Notebook on single and paired mutations in a nanobody against a DUF7683 domain-containing protein

The target is a DUF7683 domain-containing protein from Streptomyces, and the binder is a nanobody; both are numbered sequentially along the chain.

Target sequence: MSCLITSYRIDSDFPDGETDVSDLDVRVLADLIGVPTDRLVDVYRLEERHTAVLGPLTGIEFDLGTREYFLEAVAD
Starting nanobody, the first parent sequence: QVQLQESGGGLVQAGGSLRLSCAASGSLSSINAMGWYRQAPGKLRELVAAINNKGNTYYADSVKGRFTISRDNAKNTVYLQMNSLKAEDTAVYYCNALQIVPGKLYQYWGQGTQVTVSS

Every structure and every binding effect reported here was predicted by computer, and none was measured.

The first round tested I100V. Ile100 sits in CDR3 of the nanobody, where its side chain lay against the target's Ile60. By the score the mutation was far inferior, so the parent sequence stayed as it was. The model no longer gave a trustworthy placement for the binder, so there were no new contacts to read. Valine is also greasy but slightly smaller, so a less well filled contact with Ile60 is a possible reason, though a loss this large is more than that alone would suggest.

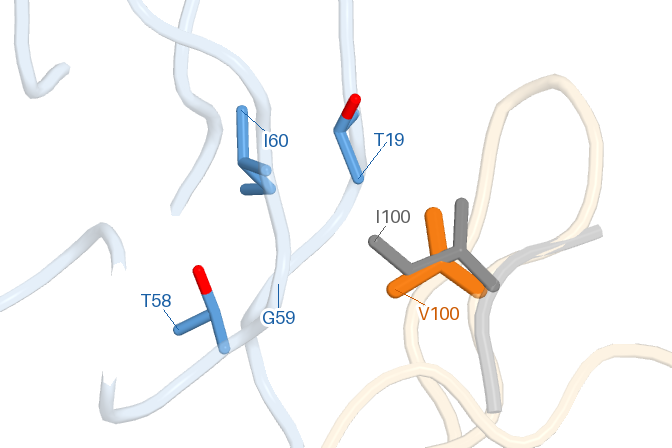
I100V in close-up, with the old side chain in gray, the new one in orange and the target's Thr19, Thr58, Gly59 and Ile60 in blue. Throughout, dashed lines are the polar contacts of just the one model drawn; some don't hold up in repeat predictions, and the text doesn't count them.

The second round moved along CDR3 to Q107R. Gln107 held the target's Asp23 twice, through a hydrogen bond from its own backbone and another from its side chain to the Asp23 backbone. The mutation was predicted to destabilize the complex severely, and the parent sequence was kept. Arginine's positive charge might have been expected to suit a patch containing Asp23 and Asp25, yet no reliable pose emerged. Its greater bulk may have been the problem.

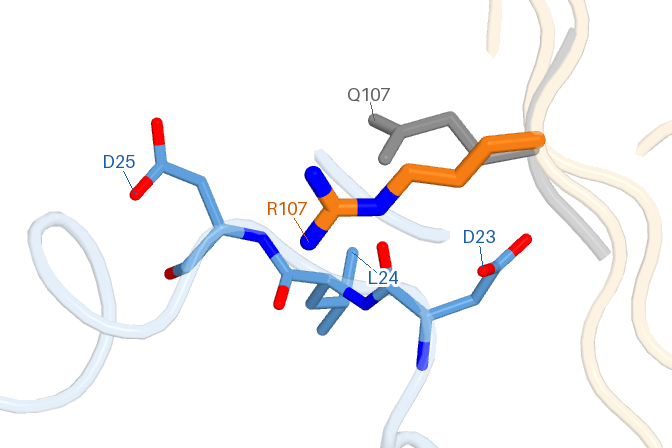
Q107R, with the variant laid onto the earlier design's pose, beside target residues Asp23, Leu24 and Asp25.

Next came Q99V, again in CDR3, at a residue with no lasting contact to the target. This time the predicted effect was positive, and Q99V was carried into the parent sequence. Val99 did not touch the target steadily either. Elsewhere, the binder's Tyr37 now met the target's Val28, while Asn32 lost its packing against Gly59. These small shifts do not clearly explain the gain.

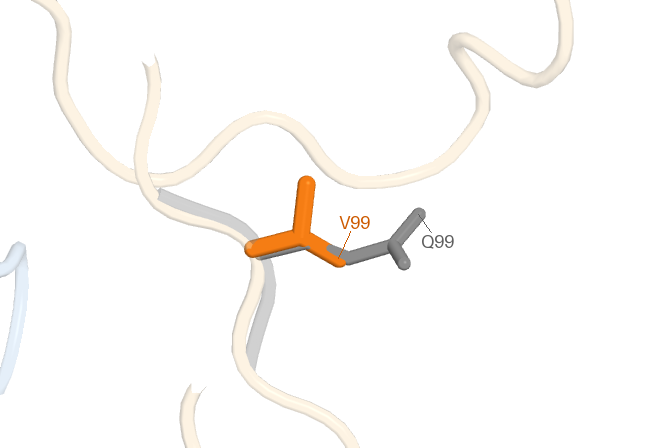
Q99V in close-up, with no target residue near enough to be drawn.

The following round paired A33L in CDR1 with N52Y in CDR2. Ala33 rested on the target's Thr58; Asn52 used its side chain to hydrogen-bond the backbone of Gly55 and also lay against Pro56. The pair underperformed in silico by a wide margin and was dropped. The binding pose became unreliable. Both new side chains are much larger, so crowding is a plausible cause, but the round cannot say which of them mattered more.

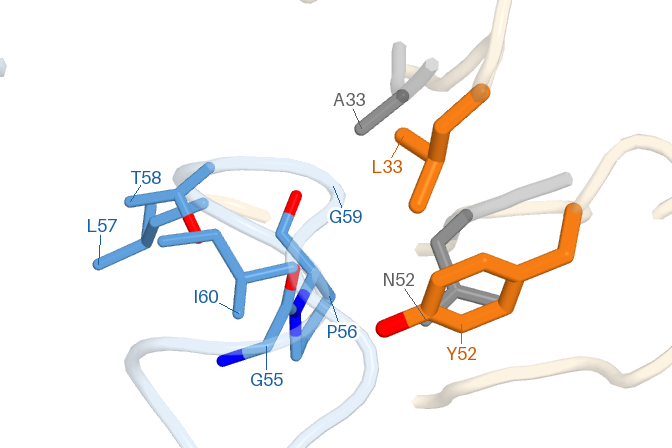
A33L and N52Y near target residues Gly55, Pro56, Leu57, Thr58, Gly59 and Ile60.

Another pair, N32G and N52R, followed. Asn32 in CDR1 made only marginal contact with the target's Thr58 and Gly59, whereas Asn52 still had its bond to the Gly55 backbone and its place against Pro56. A heavy predicted loss resulted, and the parent sequence did not change. Once more the model could not place the binder with confidence. Arginine is longer than asparagine and charged, which may suit this small contact poorly, although N32G could have contributed.

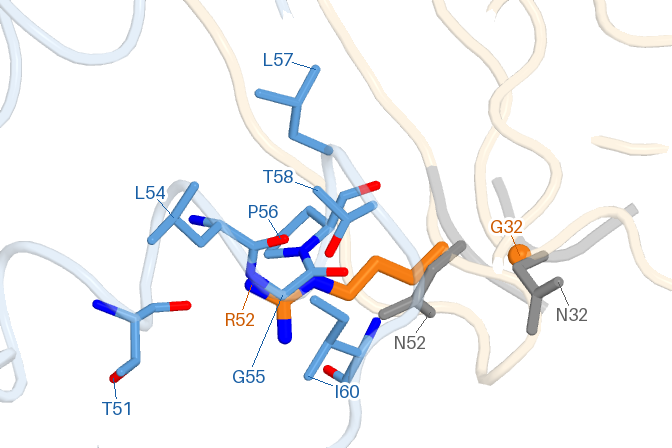
N32G and N52R, with the variant laid onto the earlier design's pose, near target residues including Gly55, Pro56 and Thr58.

The sixth round tried K104R alone. Lys104, in CDR3, lay against the target's Asp20, a natural partner for a positive charge. The arginine version was inferior by the score, plainly but not drastically, and lysine was retained. Arg104 kept both the charge and the contact with Asp20, so the contacts give no reason for the drop.

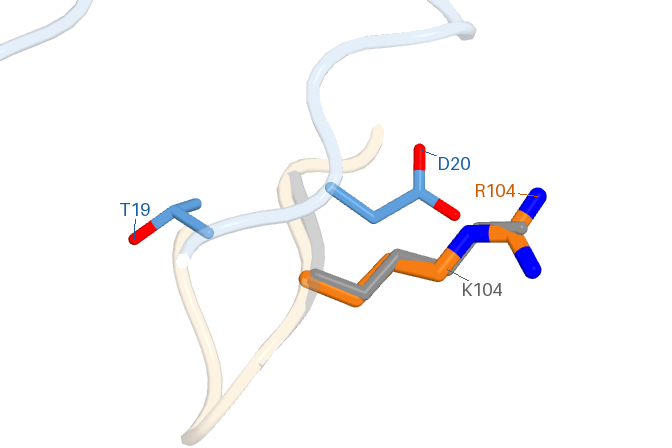
K104R in close-up beside the target's Thr19 and Asp20.

Two CDR2 mutations, N52Q and N56V, were then combined. Asn52 made the contacts with Gly55 and Pro56 already described, and Asn56 only grazed Pro56. Together they were predicted to destabilize the complex strongly, and neither was adopted. No dependable pose was found. Glutamine keeps the amide group of asparagine but is longer, so length may matter at position 52; the simultaneous change at position 56 leaves that unproven.

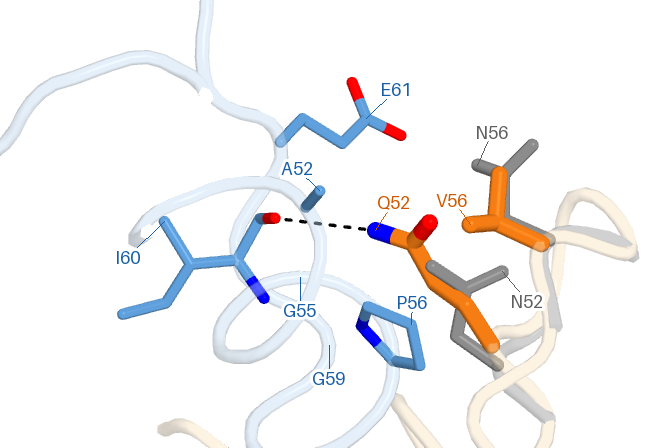
N52Q and N56V near target residues Ala52, Gly55, Pro56, Gly59, Ile60 and Glu61.

The next round joined Y58F in CDR2 to Y106G in CDR3. Tyr58 lay across the target's Val53 and Pro56, while Tyr106 had only a slight contact with Asp23. The predicted effect was strongly negative, and the parent sequence stood. The interface could not be modelled confidently. Phenylalanine keeps the aromatic ring and loses only the hydroxyl, while glycine removes a whole side chain, but the pair does not show which change did the harm.

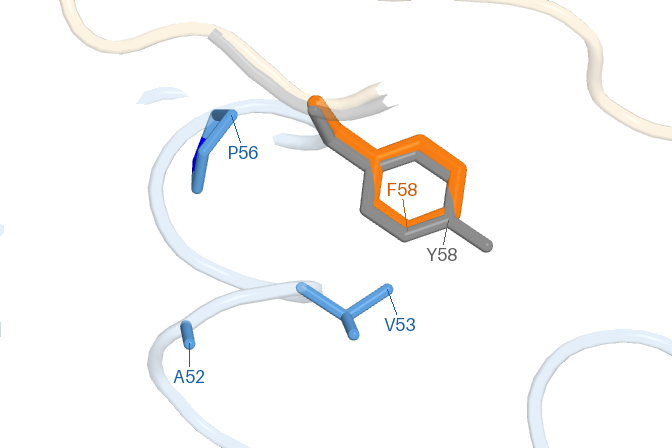
Y58F, with the variant laid onto the earlier design's pose, beside target residues Ala52, Val53 and Pro56.

K104R returned in the ninth round, now together with N56D. Lys104 was still against the target's Asp20, and Asn56 still brushed Pro56. The double mutant outperformed the parent sequence in silico, and both changes were carried forward. Arg104 and Asp56 kept the same contacts as the residues they replaced, while the binder's Lys54 lost its salt bridge with Glu61. K104R alone had scored worse, so the gain depended on N56D or on the combination; the contacts do not show how.

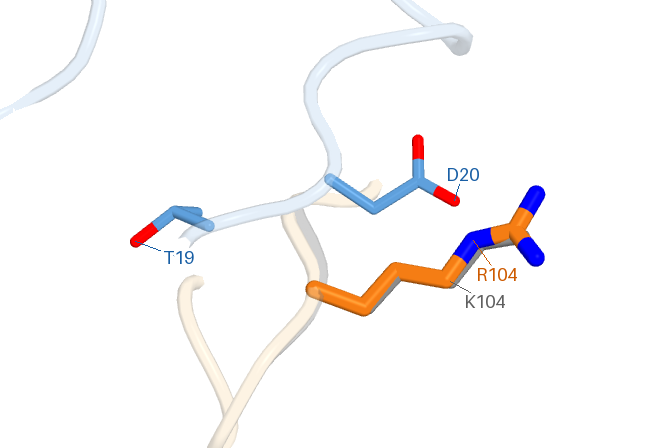
K104R in close-up beside the target's Thr19 and Asp20.

The tenth round combined Y58L with L98Y. Tyr58 covered Val53 and Pro56 of the target, and Leu98 in CDR3 rested on Thr58. By the score the pair was far inferior, and it was rejected. The binder settled in a different pose, with Leu58 against Gly55, Pro56 and Glu61 and Tyr98 against Val53, Pro56 and Leu57. Tyr98 thus took over both of the target residues that Tyr58 had covered. Swapping a large aromatic and a smaller side chain between these positions may have favored the shift.

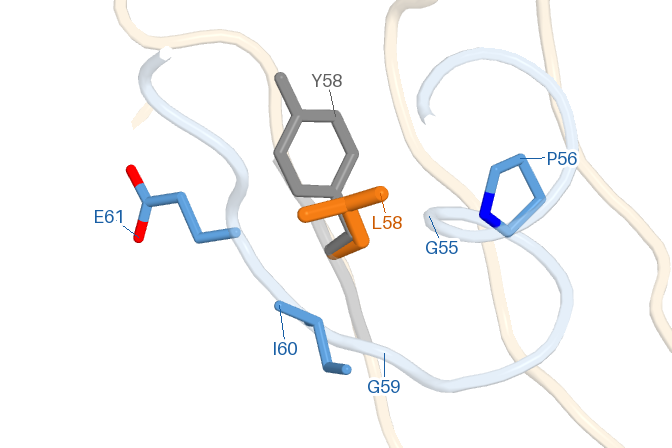
Y58L, with the old binder laid onto the new pose, near target residues Gly55, Pro56, Gly59, Ile60 and Glu61.

P102R came next, at a CDR3 position with no steady contact to the target. The predicted effect was essentially neutral, so the parent sequence was left alone. Arg102 found no lasting partner itself. Nearby, the binder's Ile100 gained contact with the target's Thr19, and Arg104 formed a salt bridge with Asp20, but these apparent improvements brought no clear benefit.

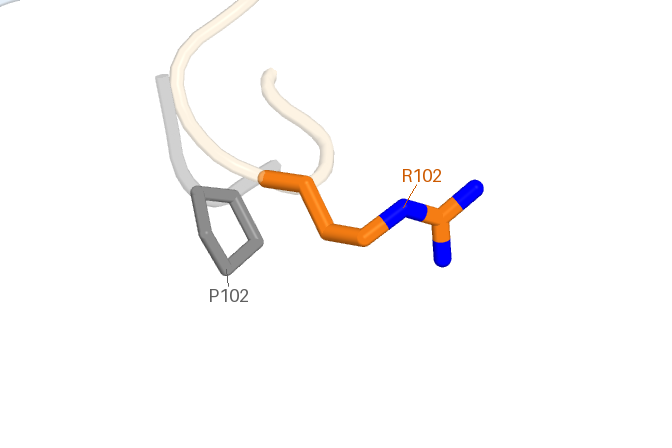
P102R in close-up, with no target residue near enough to be drawn.

The twelfth round paired I51Y in CDR2 with L98K in CDR3. Ile51 had only a faint contact with the target's Pro56, and Leu98 lay against Thr58. A large predicted loss followed, and both mutations were discarded. The binder moved to another pose, where Tyr51 came near Phe14 and Lys98 lay on Tyr8 and Pro15. Putting a charged side chain where a greasy one had been may have weakened the original arrangement, though the larger Tyr51 may share the blame.

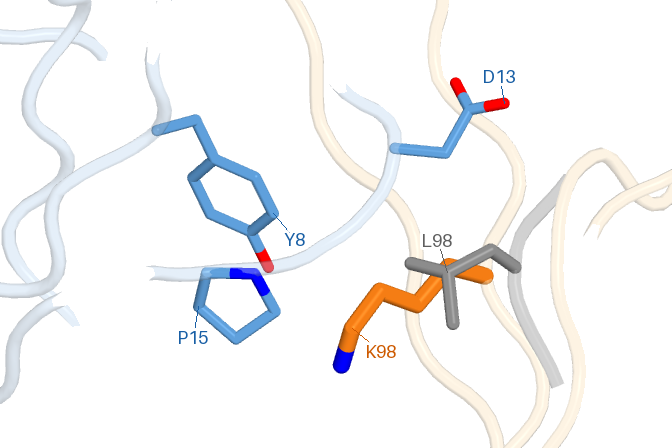
L98K, with the old binder laid onto the new pose, beside target residues Tyr8, Asp13 and Pro15.

Y58F was then tested again, with L105N. Tyr58 had its usual contacts with Val53 and Pro56. Leu105, in CDR3, shared a backbone-to-backbone hydrogen bond with the target's Asp20 and set its side chain among Val21, Leu24 and Thr58. The pair was predicted to destabilize the complex badly, and the parent sequence was retained. No convincing pose remained. Polar asparagine is a poor match for a largely greasy pocket, a likely but not isolated cause.

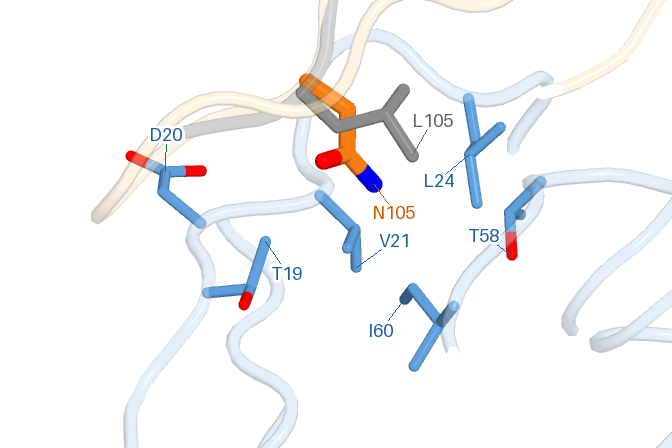
L105N, with the variant laid onto the earlier design's pose, near target residues including Asp20, Val21, Leu24 and Thr58.

Position 105 changed again in the next round, as L105A beside I51F. Leu105 filled the same site by Val21, Leu24 and Thr58, and Ile51 still made a minor contact with Pro56. The double mutant underperformed greatly in silico and went no further. The predicted placement was again unreliable. Alanine is nonpolar but much smaller than leucine, so lost packing is a reasonable inference, with I51F as a possible contributor.

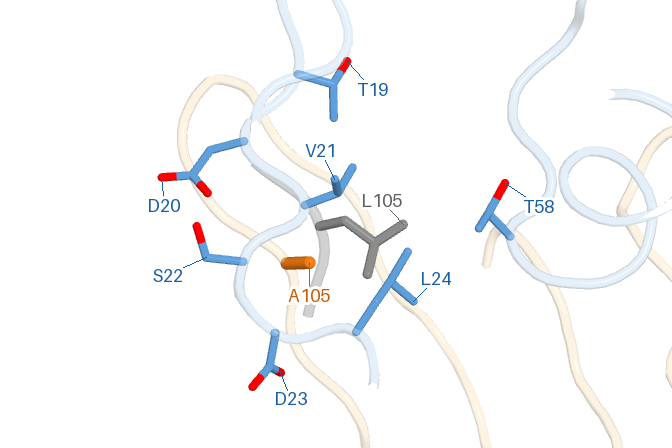
L105A, with the variant laid onto the earlier design's pose, near target residues including Asp20, Val21, Leu24 and Thr58.

The fifteenth round combined N53I in CDR2 with L98G in CDR3. Asn53 had no steady contact with the target; Leu98 rested on Thr58. The pair was superior by the score and became part of the parent sequence. Neither Ile53 nor Gly98 touched the target steadily. The binder's framework Arg45 gained a salt bridge with Asp25, a sensible pairing of opposite charges that may have helped, while Gln107 lost its side-chain bond to the Asp23 backbone. Which mutation was responsible remains open.

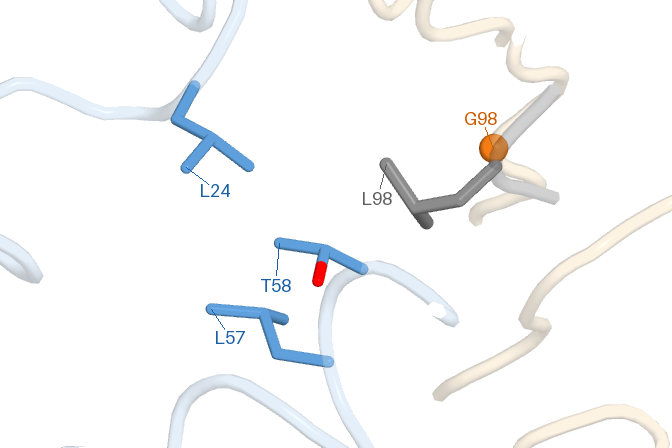
L98G in close-up beside the target's Leu24, Leu57 and Thr58.

L105T followed as a single mutation. Leu105 still had its backbone bond to Asp20 and its side chain against Val21, Leu24 and Thr58. The outcome was a severe predicted loss, and leucine stayed. The model gave no pose worth trusting. Threonine is smaller and more polar, which probably suits this greasy site less well, and here no second mutation clouds the result.

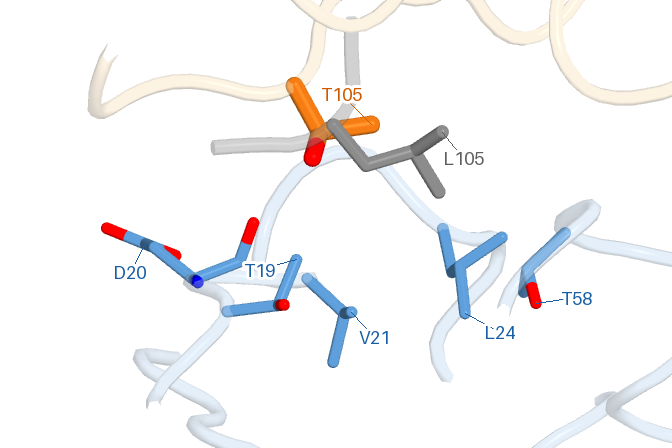
L105T, with the variant laid onto the earlier design's pose, beside target residues Thr19, Asp20, Val21, Leu24 and Thr58.

G103K was also tested alone. Gly103, in CDR3, shared a backbone-to-backbone hydrogen bond with the target's Asp20. The mutation was far inferior by the score, and the parent sequence was kept. Lys103 had no lasting contact, despite a charge that could have suited Asp20, and the binder's Ile100 came away from Gly59 and Ile60. A long side chain in place of none may have disturbed this stretch of the loop.

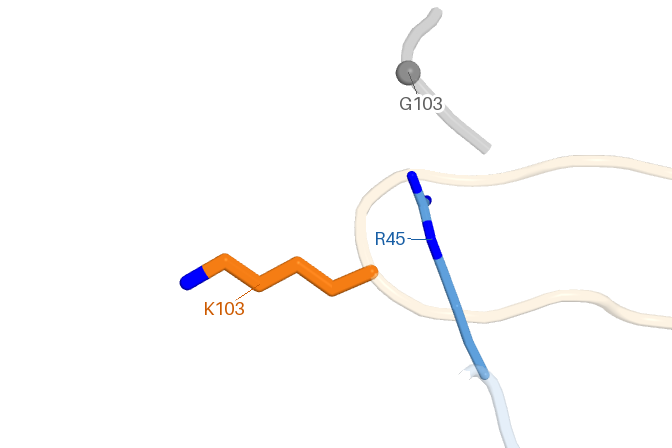
G103K, with the old binder laid onto the new pose, beside the target's Arg45.

The eighteenth round joined N52L to R104N. Asn52 bonded to the Gly55 backbone and lay against Gly55 and Pro56, and Arg104 sat against Asp20. The predicted effect was strongly negative, so neither mutation was kept. No firm pose survived. Leucine cannot replace the side-chain hydrogen bond of asparagine, and asparagine lacks the positive charge of arginine; either loss could have contributed.

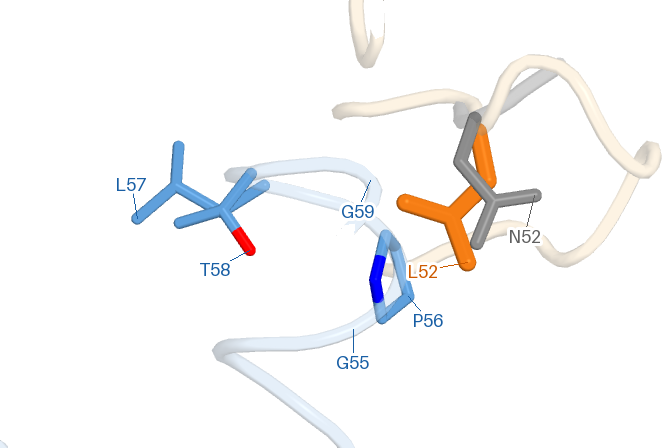
N52L, with the variant laid onto the earlier design's pose, near target residues Gly55, Pro56, Leu57, Thr58 and Gly59.

The best design overall was therefore the parent sequence left by the fifteenth round, carrying Q99V, N56D, K104R, N53I and L98G. It was predicted to be far superior to the starting nanobody.

Final nanobody: QVQLQESGGGLVQAGGSLRLSCAASGSLSSINAMGWYRQAPGKLRELVAAINIKGDTYYADSVKGRFTISRDNAKNTVYLQMNSLKAEDTAVYYCNAGVIVPGRLYQYWGQGTQVTVSS

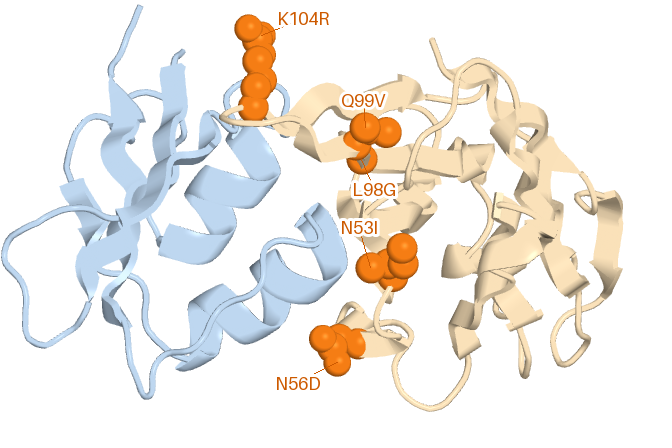
The whole final complex, with the target in pale blue, the binder in pale orange and the side chains that differ from the start as orange spheres.

Taken together, the predictions favor a binder that keeps a greasy CDR3 core. Position 105 calls for leucine against the target's Val21, Leu24 and Thr58: threonine failed alone, and asparagine and alanine failed in pairs. Position 100 favors isoleucine near Gly59 and Ile60, since even valine scored far worse. Glycine at 103 and glutamine at 107 support the backbone contacts with Asp20 and Asp23, and the long, charged replacements tried there are best avoided.

In CDR2, position 52 favors asparagine, small and polar, bonded to the Gly55 backbone beside Pro56. Tyrosine, arginine, glutamine and leucine all failed there, though always with a partner mutation. Tyrosine at 58 suits Val53 and Pro56; its replacements also failed only in pairs.

A positive charge at 104 fits Asp20, but the choice between lysine and arginine depended on the surrounding sequence. Position 98 did not need its contact with Thr58, as glycine was accepted alongside N53I, whereas the pairs bringing in tyrosine or lysine shifted the pose. Arg45 and Lys54 appear to complement the target's Asp25 and Glu61, but neither was mutated, so their importance is untested. Finally, the gains came from rounds that changed residues with little or no direct contact, or that swapped one positive charge for another, while the main contacts stayed in place.